Engineer: The target is the molybdopterin synthase catalytic subunit from Botrimarina, possibly one domain of it: MSDSAISVQLVTGPIGPSRPLLACDAGAVLLFEGIVRPTENGEPLDALDYEAYEPLTTRELQRLANRTLTDFGLIAMRVEHSVGCVAAGQVSFRLIVAAAHRAEAIGAIDRFINQMKQSIPLWKMPVYRLSND

The starting nanobody, numbered sequentially along its chain, is: QVQLVESGGGLVQAGGSLRLSCAASGFTFSKNPMRWYRQAPGKEREWVAAINTNPSNTYYADSVKGRFTISRDNAKNTVYLQMNSLKPEDTAVYYCNVRTPSRRRGIRNYWGQGTQVTVSA

A model of the two together, with the target as the first chain:
Amino acid sequence: MSDSAISVQLVTGPIGPSRPLLACDAGAVLLFEGIVRPTENGEPLDALDYEAYEPLTTRELQRLANRTLTDFGLIAMRVEHSVGCVAAGQVSFRLIVAAAHRAEAIGAIDRFINQMKQSIPLWKMPVYRLSND
Amino acid sequence: QVQLVESGGGLVQAGGSLRLSCAASGFTFSKNPMRWYRQAPGKEREWVAAINTNPSNTYYADSVKGRFTISRDNAKNTVYLQMNSLKPEDTAVYYCNVRTPSRRRGIRNYWGQGTQVTVSA
């Protein structure tokens, strides 16, 4: 029975309150949250709807997390991303990384997010505010 | 009315090729990603391929990657699925799909009636 240093989860709707990433010999733990902004393309936004293509989306996120943990020598990672509808002001993405030192953690977060946006099949559709609402 | 009409299915020998088409109307085609799904007898509908508004942004289910190609022609409001190296396991009804905002709020899924693909051994 093996334990995983990596946790990847797709969450229906907004991501709930943050939980600490404990149980490691980390010298640095960094948290990043993606929050749905109230505008998109200059228009008022009610929500973003996120679409995943399972099992591909979870598997590709897991592969990206594995590469990131290995390349930066991280101790642990937790990746949470919303699917479905996330209202403006709510959290749609959370990344927590644990590392021995802060340089690895900072680099890992930046690279993971850039690569996720480029290559992971997780697409957003804006739900704009309707004038007659 | 959003309408999706699939065509191009048929009977083909294993190793053969087919090209499916999906003619779309009733929404702004160029601003919406499109998808292909399939449903084999006794199985749940499964995702096959997706194409974003940028036509080079495409994804495939593992079972079809390298054999199927999704494409779109925004001038013709049509999405395609080129299916090569077909296997008996590809036998299914194939559906195209779009997700669009509804009039009041939320996102609605729209499906065509499907086109049958049958691959003989």
């Amino acid at each position: 029975m093996s334990d995983s240093a990596i946790s990847v989860q797709l969450v229906t709707g907004p991501i709930g309150p943050s939980r600490p990433l404990l149980a490691c010999d980390a010298g640095a733990v960094l948290l990043f949250e993606g929050i749905v902004r109230p505008t998109e393309n200059g228009e008022p936004l009610d929500a973003l709807d996120y679409e995943a293509y399972e099992p591909l989306t979870t598997r590709e996120l897991q592969r990206l997390a594995n590469r990131t943990l290995t390349d930066f020598g991280l101790i642990a990672m937790r990746v949470e991303h919303s699917v479905g509808c996330v209202a403006a002001g709510q959290v749609s993405f959370r990344l927590i990384v644990a590392a021995a030192h802060r340089a690895e953690a900072i680099g890992a977060i930046d690279r993971f997010i850039n690569q996720m946006k480029q290559s992971i099949p997780l697409w957003k559709m804006p739900v704009y505010r309707l004038s007659n609402d | 009315q959003v309408q999706l009409v699939e065509s191009g299915g048929g009977l083909v020998q294993a190793g053969g090729s087919l090209r499916l088409s999906c003619a779309a109307s009733g929404f702004t085609f160029s601003k919406n990603p499109m998808r292909w799904y399939r449903q084999a007898p006794g199985k749940e509908r499964e995702w096959v391929a997706a194409i974003n508004t940028n036509p080079s942004n495409t994804y495939y289910a593992d079972s079809v990657k390298g054999r199927f190609t999704i494409s779109r022609d925004n001038a013709k409001n049509t999405v395609y699925l080129q299916m090569n190296s077909l296997k008996p396991e590809d036998t299914a009804v194939y559906y195209c799909n779009v997700r669009t905002p509804s009039r009041r709020r939320g996102i609605r899924n729209y499906w065509g009636q499907g086109t049958q693909v049958t691959v003989s051994a």

Analyst: Every structure and every effect on binding here is a computed prediction rather than a measurement.

Engineer: True or false: A50Y, in the binder's CDR2, is predicted to cost some binding.

Analyst: True, and the predicted loss is large. A50 sits against target Y53 and W123, whereas the tyrosine design cannot be placed on the target with confidence. There is probably too little room for another ring.

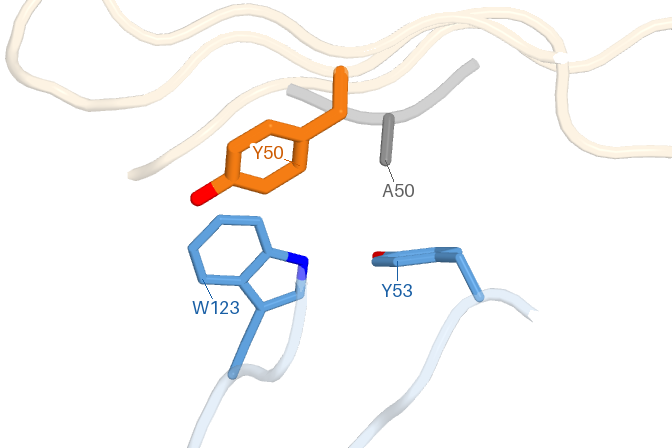
A50Y beside target Y53 and W123, with the old side chain gray, the new one orange and target residues blue. Each close-up shows one of several predicted models, with close polar atoms joined by dashes; the text goes by what most predictions agree on, which may be fewer bonds.

Engineer: Is Y59T, also in CDR2, expected to bind less well than the starting design?

Analyst: Yes, less well. Binder Y59 lies against target L56, P121 and W123 and hydrogen-bonds to the S119 backbone. Threonine meets only Y53 and W123, so it may be too small to cover this hydrophobic patch.

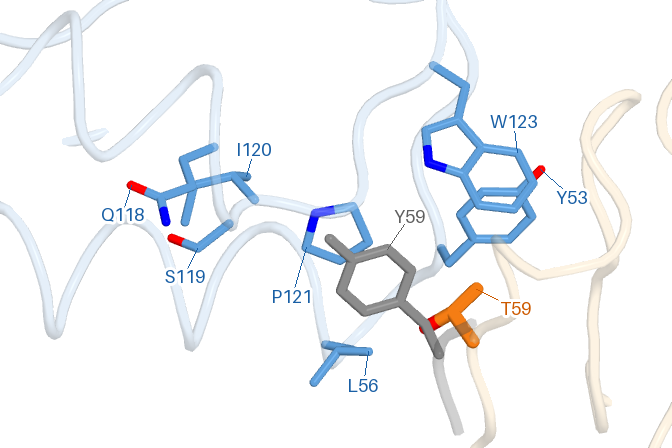
Y59T among target Y53, L56, S119, P121 and W123.

Engineer: Does P101S, in CDR3, improve or worsen predicted binding?

Analyst: It improves it, and this design becomes the reference, our best so far. Serine keeps proline's contact with target M125 and adds a hydrogen bond to the P126 backbone. Binder R103 gains a salt bridge to target E43 and contact with Y128, while binder R99 shifts its packing from target E51 to M125. Replacing the rigid proline may let the loop settle more closely.

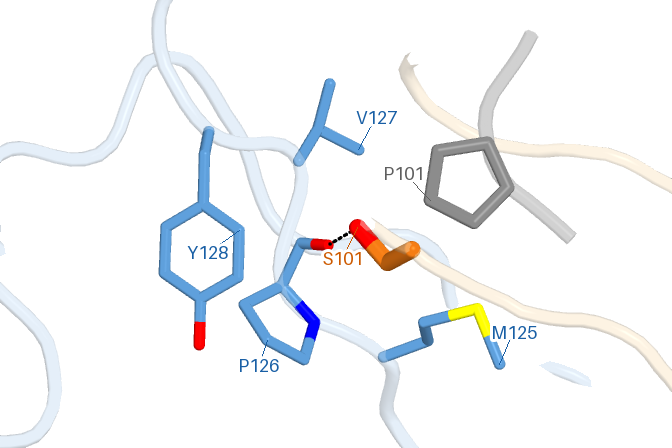
P101S beside target M125, P126, V127 and Y128.

Engineer: True or false: adding Y59I to that reference weakens modelled binding.

Analyst: False; predicted binding improves, and I59 is carried forward. Isoleucine gives up the hydrogen bond to target S119 but keeps L56, P121 and W123 and adds Y53. Given the threonine result, hydrophobic coverage seems to matter more here than that bond.

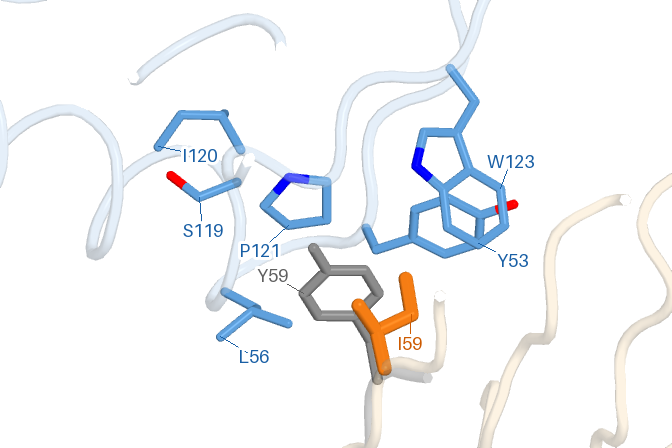
Y59I among target Y53, L56, P121 and W123.

Engineer: Is a design with both N52H and N57W in CDR2 predicted to bind less well than the reference?

Analyst: No, better, and both substitutions join the reference. Binder H52 rests on target W123, as asparagine does. N57 only grazes W123, but tryptophan's broad ring spreads across target Q118, S119, I120 and W123. That added surface is a plausible cause, though this pair alone cannot assign the credit.

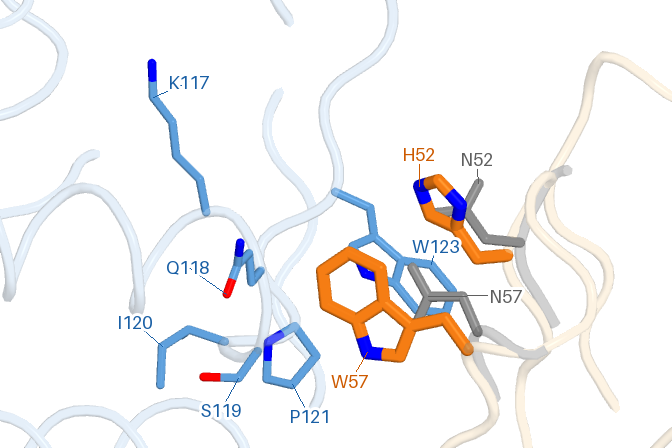
N52H and N57W near target Q118, S119, I120 and W123.

Engineer: Can you tell me whether R35Y, in CDR1, helps or harms computed binding?

Analyst: It harms it, so R35 stays. Both side chains touch and hydrogen-bond to target Y53, but neutral tyrosine cannot replace the salt bridge to target E51, which is the likely cost. Binder A50 and I107 also lose contact with target Y53 and D49, respectively, and binder K65 approaches the like-charged target R59. Extra packing by binder R103 apparently does not compensate.

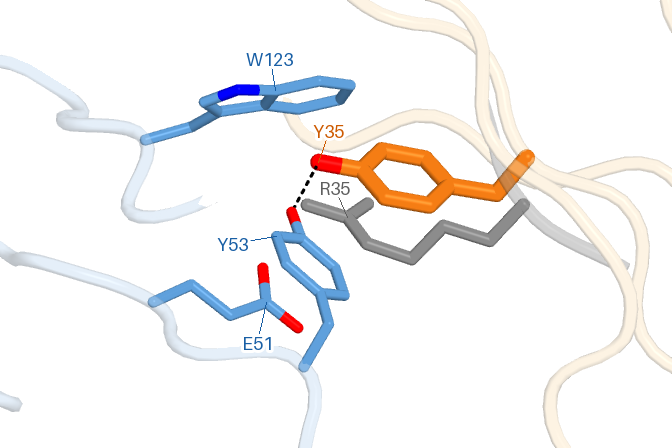
R35Y beside target E51, Y53 and W123.

Engineer: True or false: restoring tyrosine with I59Y would lower predicted binding.

Analyst: True, by a large margin, so I59 stays. Tyrosine recovers the bond to the target's S119 backbone but loses Y53. Meanwhile, binder W57 loses target S119 and I120, and binder R35 no longer packs against Y53. The large rings at 57 and 59 may compete for the same stretch of target.

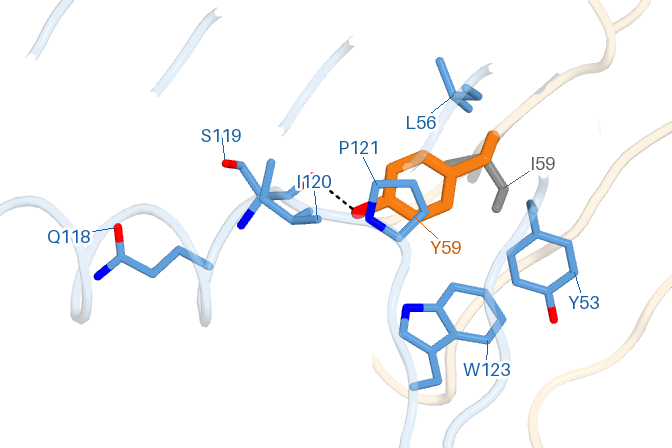
I59Y among target Y53, L56, S119, I120, P121 and W123.

Engineer: Does the R105S design, altered in CDR3, bind less well in the predictions?

Analyst: No, about as well, and the reference is unchanged. Arginine and serine both merely brush target L130, so there seems to be little to lose.

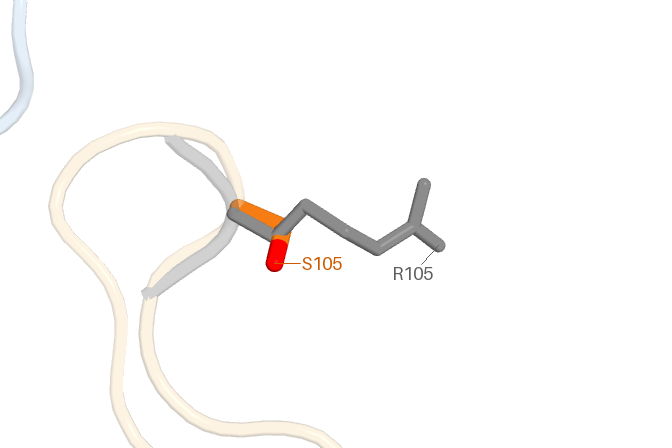
R105S, with no target residue close enough to be drawn.

Engineer: Next door, does R104S improve or worsen expected binding?

Analyst: Neither; it looks neutral and is not kept. Binder R104 lies against target D133 and forms a salt bridge with it, while serine only skims target L130 and S131. D133 ends the target chain, where mobility and exposure to water could make a salt bridge worth little.

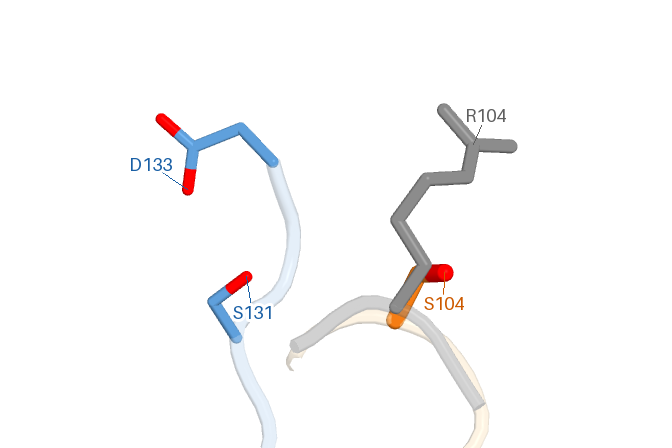
R104S near target S131 and D133.

Engineer: True or false: I51F in CDR2 together with R99A in CDR3 is predicted to cost binding.

Analyst: True, predicted binding falls, and neither is kept. Binder residue 51 hardly reaches target W123 in either form. Alanine at 99 still touches target M125 but loses arginine's salt bridges to target D49 and E51. Losing that charge pairing is a likely cause, although phenylalanine could also disturb CDR2, and the two effects are not separated.

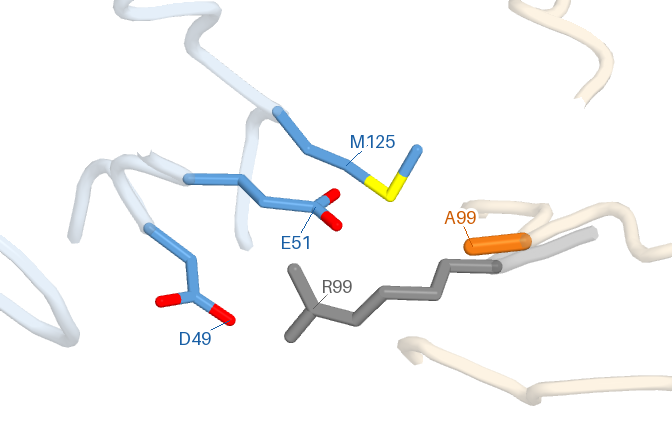
R99A beside target D49, E51 and M125.

Engineer: Is W57N on its own expected to bind less well than the reference?

Analyst: Yes, less well. Asparagine leaves target Q118, S119 and I120 and scarcely meets W123, and binder R35 loses its packing against target Y53. Since H52 remains, this isolates a contribution from W57, probably through the surface its ring covers.

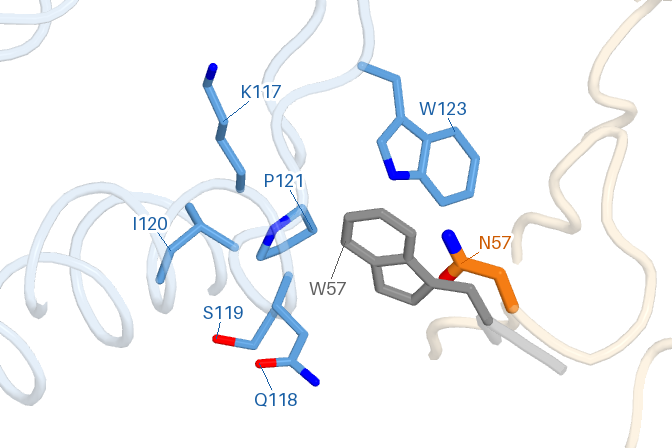
W57N near target Q118, S119, I120 and W123.

Engineer: Do W57A and the CDR3 substitution R103L together improve or worsen modelled binding?

Analyst: They worsen it, so the reference stands. Alanine gives up tryptophan's broad contact. Binder R103 has a salt bridge to target E43, contact with Y128 and a backbone hydrogen bond with S131; leucine instead lies against target D46 and A47. The whole binder shifts, with I59 leaving target L56 and S101 leaving target M125. We cannot tell how much of the loss belongs to R103L.

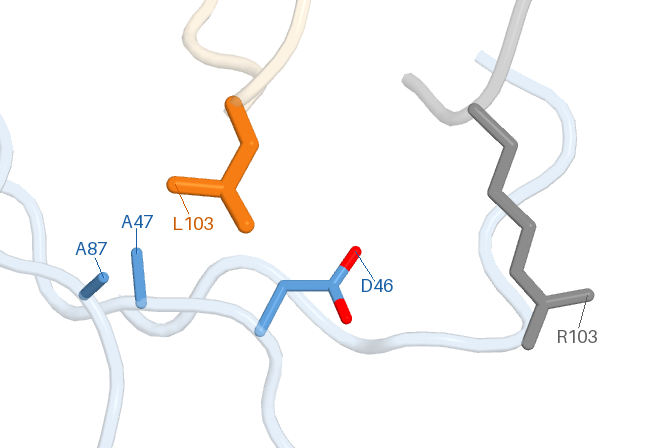
R103L near target D46, A47 and A87, with the old binder laid onto the new pose.

Engineer: True or false: R105H would reduce predicted binding.

Analyst: False; it stays about the same, and the reference keeps R105. Histidine, like arginine and serine, makes only glancing contact with target L130, which suggests a tolerant position at the rim.

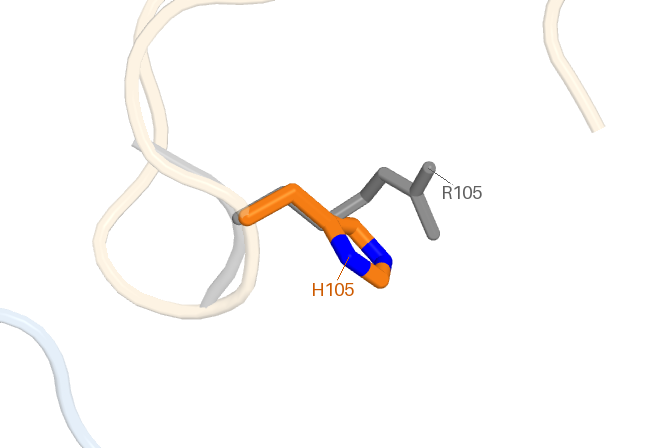
R105H, with no target residue near enough to show.

Engineer: Is the W57L design computed to bind less well than the reference?

Analyst: Yes, less well, so W57 stays. Leucine is hydrophobic, yet it loses target Q118, S119 and I120 and only grazes W123, much like asparagine and alanine. The position appears to need tryptophan's reach and flat face.

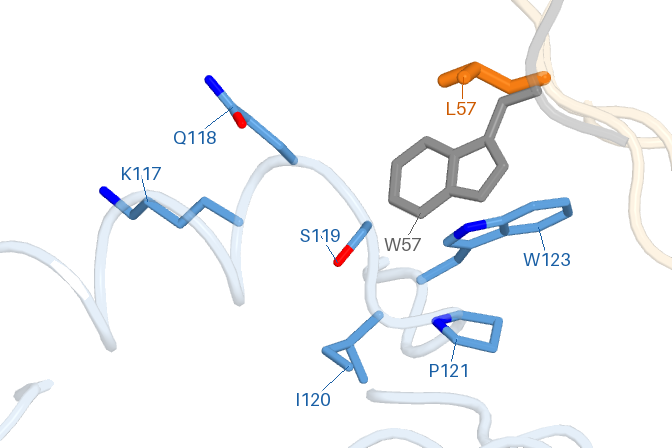
W57L near target Q118, S119, I120 and W123.

Engineer: Which way does H52D move predicted binding?

Analyst: It worsens it, and H52 stays. Both residues touch target W123, and the only contact lost is binder R35's packing against target Y53, so the contacts explain little. A negative charge may be poorly suited to lying against the W123 ring.

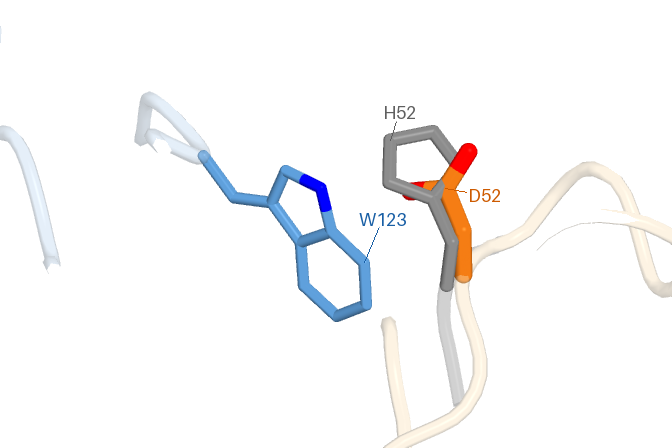
H52D beside target W123.

Engineer: Which design is best overall?

Analyst: The one carrying N52H, N57W, Y59I and P101S. It has a confidently modelled interface and is predicted to bind far better than the start: QVQLVESGGGLVQAGGSLRLSCAASGFTFSKNPMRWYRQAPGKEREWVAAIHTNPSWTIYADSVKGRFTISRDNAKNTVYLQMNSLKPEDTAVYYCNVRTSSRRRGIRNYWGQGTQVTVSA

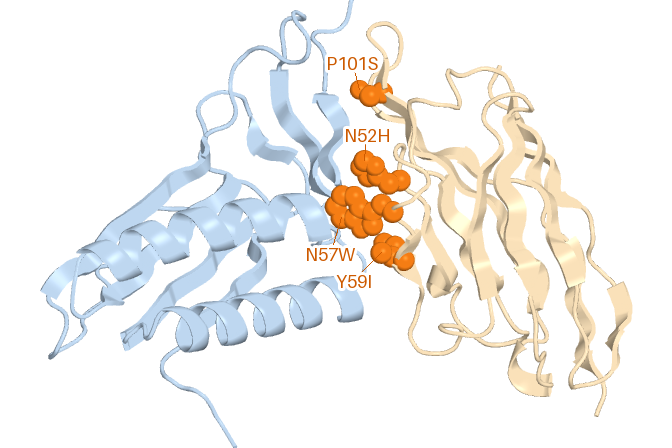
The final complex, with the target pale blue, the binder pale orange and the side chains changed from the start as orange spheres.

Engineer: What does this target want from a binder?

Analyst: The predictions favor close hydrophobic coverage of target Y53, L56, P121 and W123. On the binder, that means a small alanine at 50, isoleucine at 59 and a broad tryptophan at 57 reaching target Q118 to I120. Binder P33, W47 and H52 complete that surface, though the first two are untested and histidine's advantage over asparagine is not isolated.

They also favor positive charge facing target D49 and E51, supplied by binder R35 and probably R99, and serine at 101 to bond with the target's P126 backbone. Binder R103 makes plausible supporting contacts, whereas 104 and 105 tolerate the substitutions tried.

They disfavor a bulky ring at 50, smaller side chains at 57, aspartate at 52, tyrosine at 35, and threonine or tyrosine at 59, with tyrosine faring especially poorly beside W57.